The target is PhoU from Mycolicibacterium, a regulatory protein of the phosphate transport system.

Target sequence: MASDLRAVVAAIKNVADVERMGALALHVAKVVRRRHPAHALPEDVNGYFAEMGRIAVEIGDTTKSVVLERDPHQAAQLRHDDDAMDDLHRHLFTVLMDREWTHDVPSAVDVTLLGRYYERFADHAVEIARRVIYQATGATEIPD

The site is a largely helical surface, rich in acidic side chains mixed with hydrophobic ones. The binder is a nanobody, numbered sequentially rather than by an antibody scheme.

Starting design: EVQLVESGGGLVQAGGSLRLSCVASGITSLSAWMAWYRQPPGNERDWVATIVGDSTNYADSVKGRFTVSRDNAKNTLYLQMNSLEPEDTATYYCWDYRKRIWGQGTLVTVSS

All structures and binding effects here are computed, and none is measured. Each design mutates the best design so far, beginning with this one.

How would binding shift if the binder took on R98→K? It is predicted to weaken greatly. In CDR3, R98 forms salt bridges with target E51, E58 and D81 and rests against I55, despite the nearby positive R54. With lysine, no reliable pose emerges. Its compact amine probably cannot bridge these acids as arginine's broad guanidinium does.

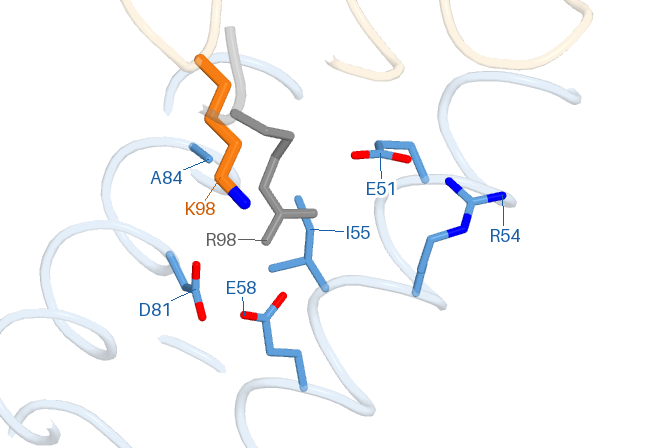
R98→K near target E51, E58 and D81, with the old side chain gray, the new one orange and target residues blue. These views use one predicted model apiece and draw its polar contacts as dashes; the text follows the consensus of the predictions, so the two can differ.

Is V52→L a gain or a loss? Seemingly a loss, as modelled. This CDR2 valine nestles among target G47, Y48, E51 and L88. Leucine leaves the binder's placement uncertain, perhaps because it is too long for the space.

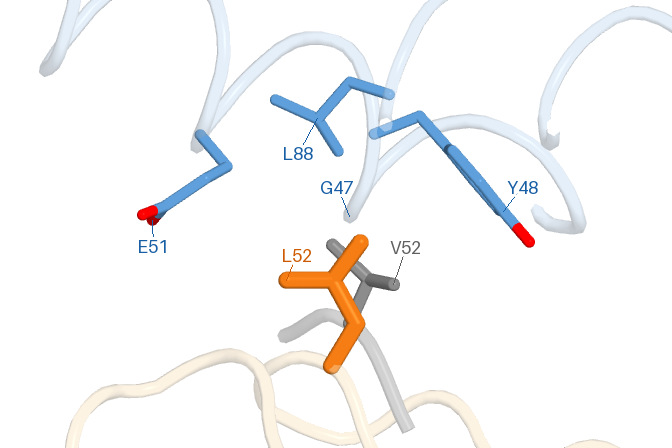
V52→L among target G47, Y48, E51 and L88.

Is R98→V predicted to improve on the best design so far? No, it is a large step backward. Short, uncharged valine has nothing to offer the target acids that arginine pairs with, and no convincing complex forms.

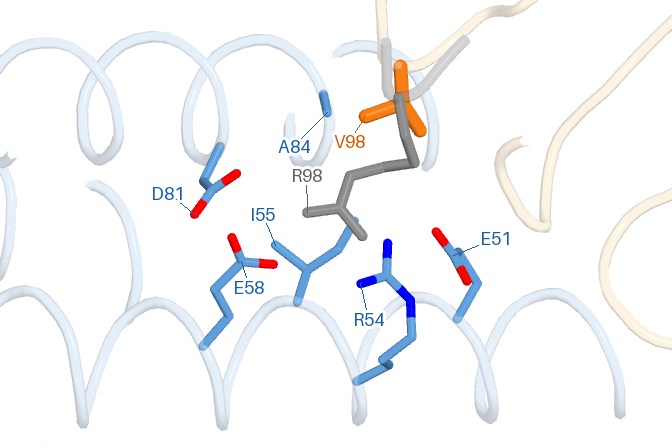
R98→V near target E51, I55, E58 and D81.

What would G53→N do to binding? It would probably strengthen it, and this becomes the best design so far. The CDR2 glycine only grazes target G47, whereas asparagine lies against it and hydrogen-bonds to its backbone. That apparently outweighs the loss of binder R100's salt bridge to target D87.

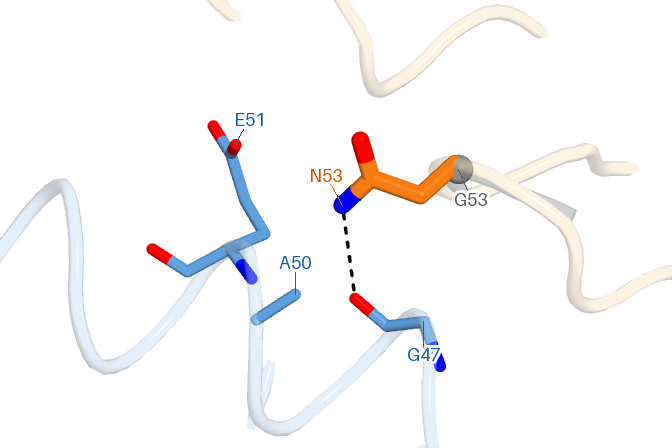
G53→N beside target G47, A50 and E51.

Does S55→Q help or hurt? It is predicted to hurt. In CDR2, serine hydrogen-bonds to the backbone of target E43, D44 and G47 and touches Y48. Glutamine packs more widely but keeps only the bond to E43, suggesting it is too long to sit close to the backbone. Binder R100 regains its salt bridge, but V52 loses target G47 and framework K63 loses target D98.

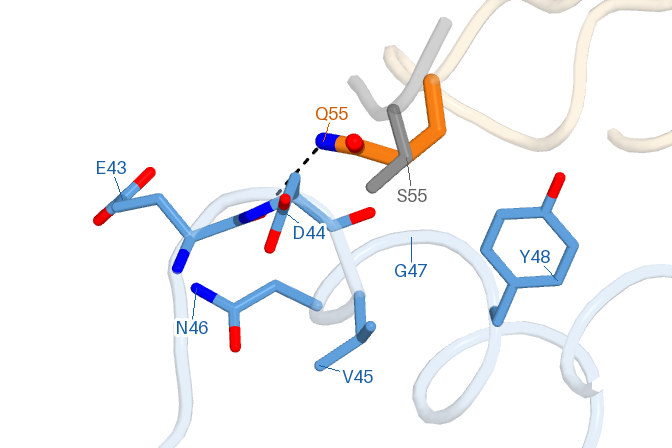
S55→Q near target E43, D44, G47 and Y48.

Is A32→G expected to be an improvement? No, a step backward. Alanine in CDR1 brushes target E51, and glycine brushes E51 and R54, while binder W33 gains packing against E51. The contacts do not explain the decline, though glycine may loosen the loop.

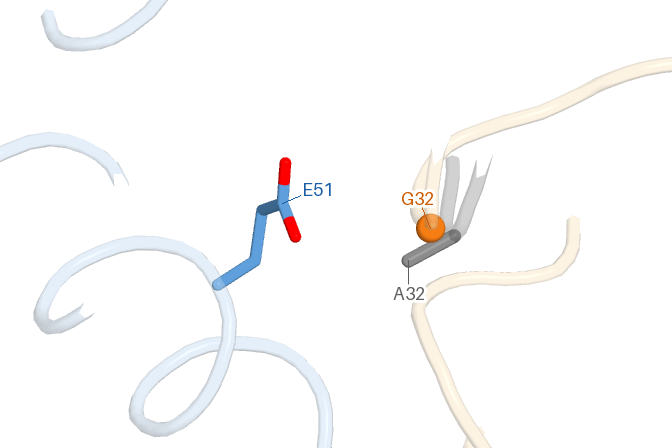
A32→G beside target E51.

How would binding respond to S55→G? It would likely weaken. Serine's bonds to the target backbone and its packing against Y48 disappear, and glycine makes no lasting contact. At this stage the binder appears to need that hold.

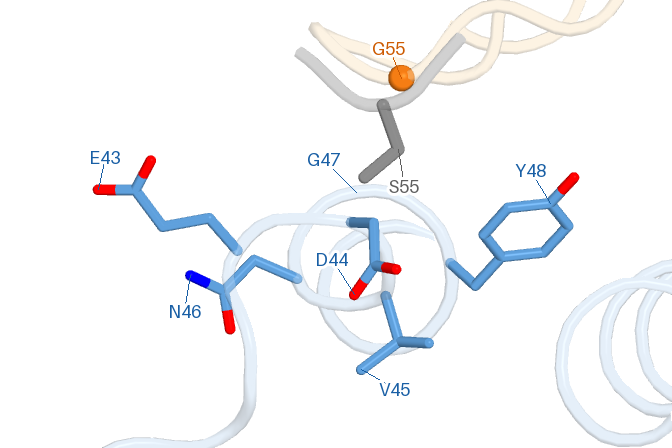
S55→G near target E43, D44, G47 and Y48.

Would you call N53→R a gain or a loss? The prediction is a loss. Asparagine's snug bond to the backbone of target G47 gives way to an unresolved pose. Arginine may be too long here, or unwelcome near the target's positive R54.

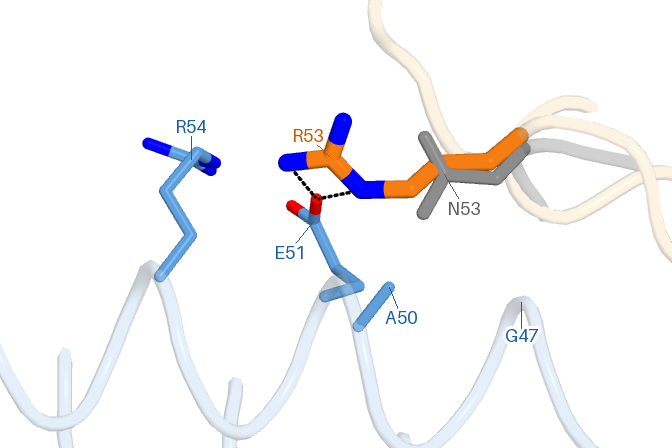
N53→R near target G47, E51 and R54.

Does V52→I beat the best design so far? No, it is predicted to fall behind. Isoleucine touches the same target residues as valine, but binder S55 loses its bond to target E43, and binder N57 its bond to target Y48. The extra carbon may nudge the loop out of place.

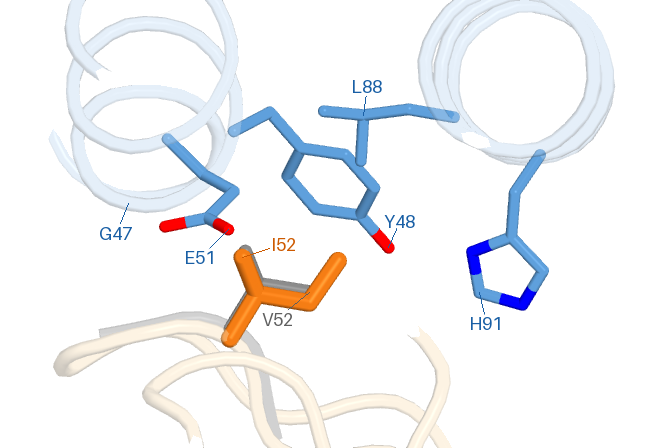
V52→I among target G47, Y48, E51 and L88.

What happens to binding with T50→H? It is predicted to strengthen greatly, and the mutation is carried forward alongside N53. Threonine in CDR2 meets only target H91. Histidine keeps that contact and also packs against target Y48 and hydrogen-bonds to it, so a polar ring seems well suited to lie between these aromatic side chains. The same S55 and N57 bonds vanish as with isoleucine, so losing them need not be costly.

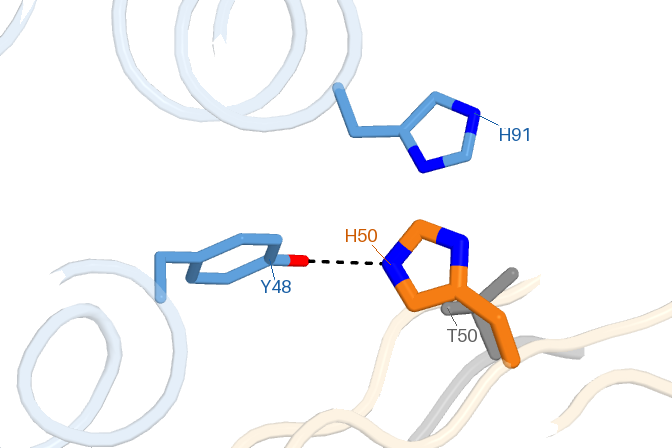
T50→H beside target Y48 and H91.

Is V52→T a gain or a loss? Seemingly a heavy loss, by the modelling. Threonine has nearly valine's shape, yet no dependable pose remains. It likely puts a hydroxyl where target Y48 and L88 favor a methyl group.

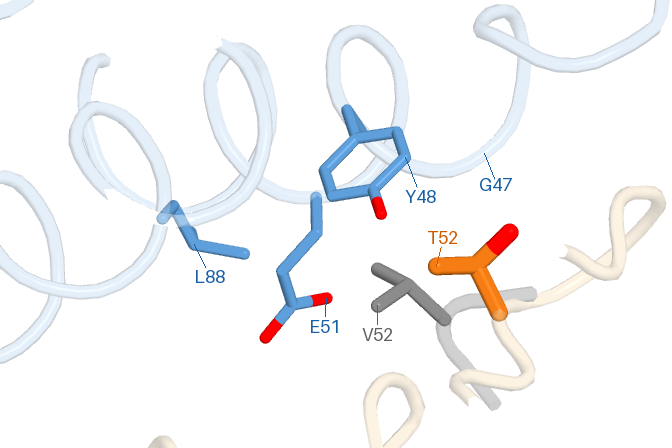
V52→T among target G47, Y48, E51 and L88.

With N53 and H50 in place, is R98→K predicted to be an improvement? No, a step backward. This time the binder settles on the target, but lysine makes none of arginine's salt bridges and lies against the like-charged target R54. Binder W47 replaces W33 in touching target H91, and binder N57 bonds to target T94, evidently too little compensation.

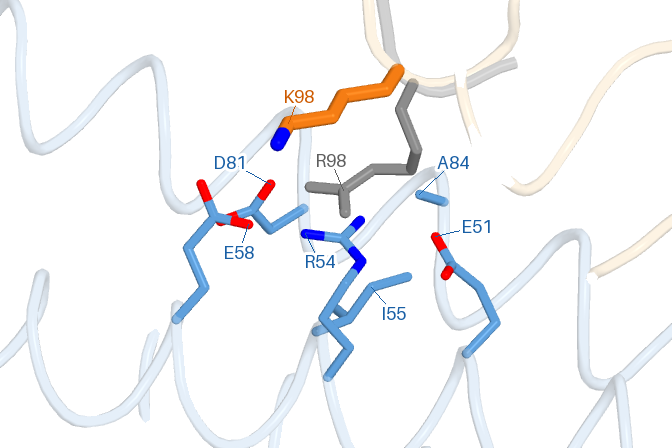
R98→K near target E51, R54, E58 and D81.

How would binding shift with W33→Y? It would probably strengthen, giving a new best design so far. The CDR1 tryptophan lies across target E51, A84, D87, L88 and H91. Tyrosine still packs against E51, D87 and L88, and it hydrogen-bonds to H91 and to the backbone of D87 and L88. The smaller ring may also let CDR3 settle closer, since binder Y97 now reaches target D87, and R100 touches target D83 and pairs with D87.

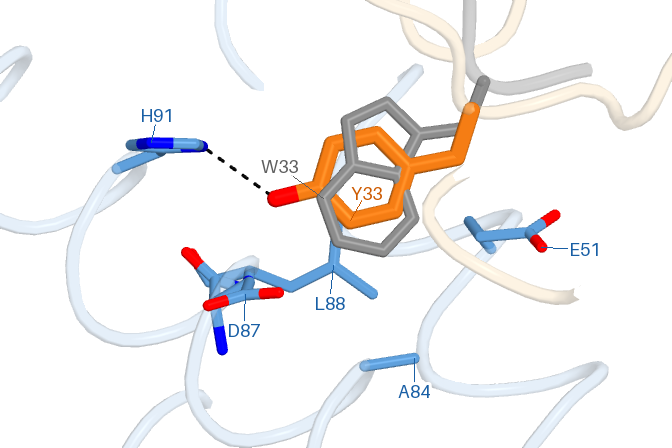
W33→Y among target E51, D87, L88 and H91.

Is Y33→F a gain or a loss? Seemingly neither: the prediction is a wash, and tyrosine stays. Phenylalanine gives up the hydrogen bonds and the contact with target E51 but keeps D87 and L88, while binder W47 packs against target H91 and Y97 bonds to it. The ring's fit appears to matter more than the hydroxyl.

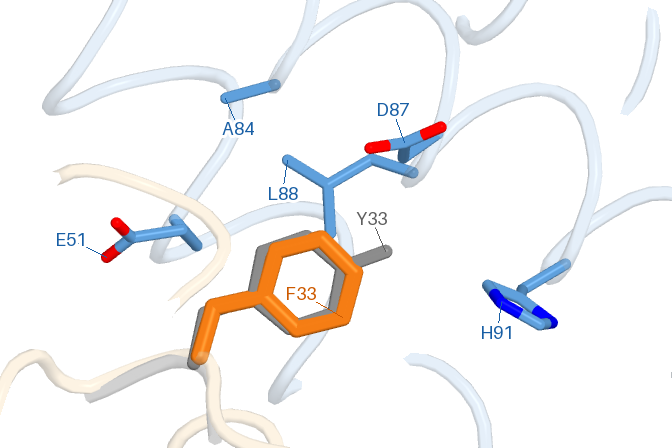
Y33→F among target E51, D87, L88 and H91.

Is A32→Q predicted to improve matters? No, it is roughly equal, and alanine stays. Both side chains only skim target E51 and R54. Binder N53 gains hydrogen bonds to that pair, and R98 no longer sits close to the like-charged R54, but the contacts do not show why this brings no benefit.

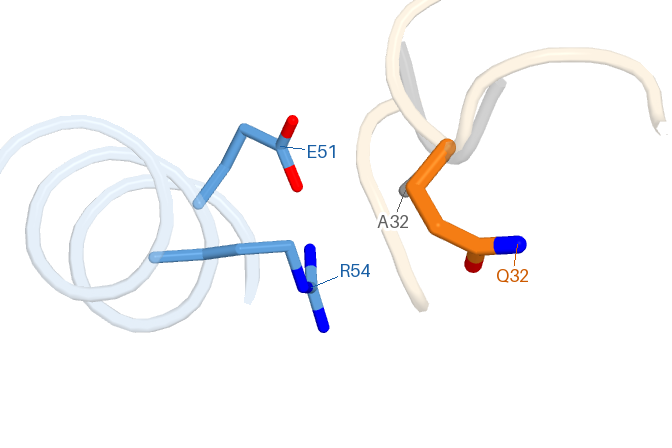
A32→Q near target E51 and R54.

What would Y97→W do to binding? It would likely weaken it sharply. Either ring at this CDR3 position packs against target D87 and H91. With tryptophan, however, binder Y33 loses its packing on D87 and its bond to the backbone of target L88, and binder R100 loses target H80. The larger ring probably crowds its neighbors.

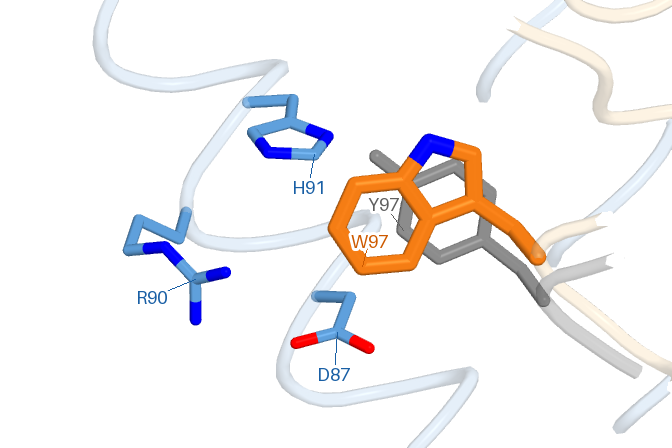
Y97→W beside target D87, R90 and H91.

With H50 and Y33 now present, is S55→G a gain or a loss? It is modelled as a wash, and serine stays. Glycine again forfeits serine's contacts, here with target D44, G47 and Y48, and binder V52 slips off target L88. The remodelled interface may simply depend less on this serine.

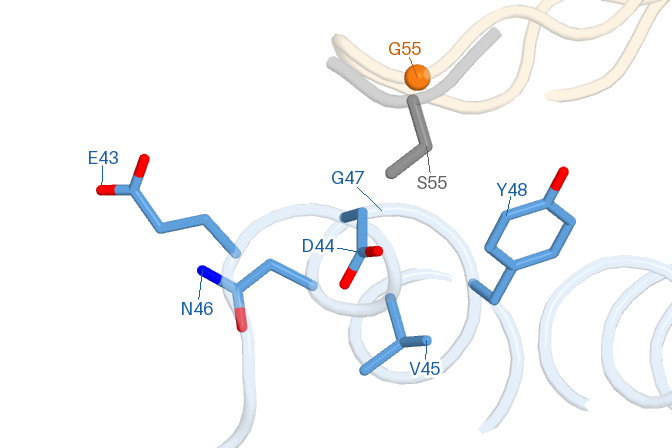
S55→G near target D44, G47 and Y48.

Is Y33→N predicted to improve on the best design so far? No, a step backward. Of tyrosine's contacts, asparagine retains only the packing against target L88. Binder N57 picks up target T94 and V95, and Y97 bonds to target H91, but these apparently cannot replace an aromatic ring.

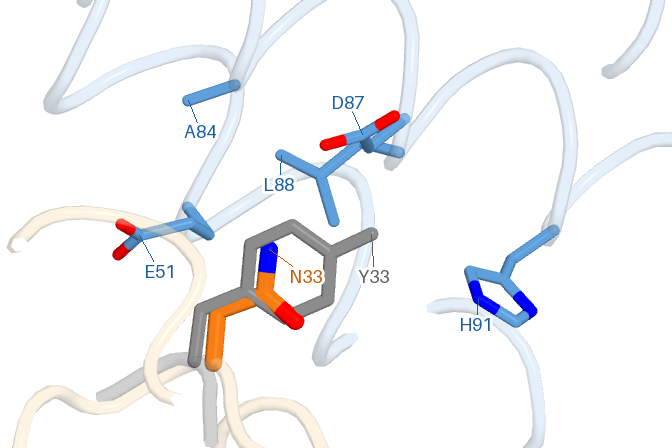
Y33→N among target E51, D87, L88 and H91.

The best design overall carries W33→Y/T50→H/G53→N. It is predicted to bind far better than the starting design, with a confidently modelled interface.

Final design: EVQLVESGGGLVQAGGSLRLSCVASGITSLSAYMAWYRQPPGNERDWVAHIVNDSTNYADSVKGRFTVSRDNAKNTLYLQMNSLEPEDTATYYCWDYRKRIWGQGTLVTVSS

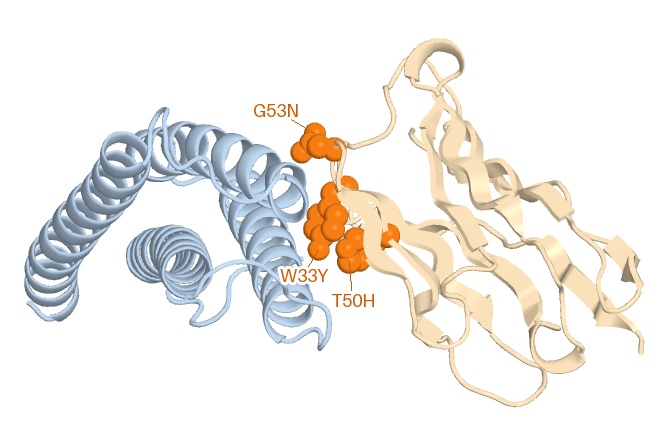
The final complex, with the target pale blue, the binder pale orange and side chains that differ from the start as orange spheres.

What, then, does this target want from a binder? The predictions favor arginine at binder position 98, facing target E51, E58 and D81, and valine at 52, fitted against target Y48 and L88. They favor histidine at 50, reaching target Y48 and H91, and asparagine at 53, bonding to the backbone of target G47. Over target D87 and L88, position 33 does best with tyrosine or phenylalanine, and beside it tyrosine at 97 is preferred to tryptophan. Serine suits 55, though it matters less in the later interface, and 32 accepts alanine or glutamine.

The predictions argue against lysine or valine at 98, a larger or polar residue at 52, extra bulk at 97, long side chains at 53 or 55, asparagine at 33 and glycine at 32. Keeping the charge or the rough shape of a residue is often not enough here, because the modelled site seems to reward side chains that fit closely without disturbing their neighbors.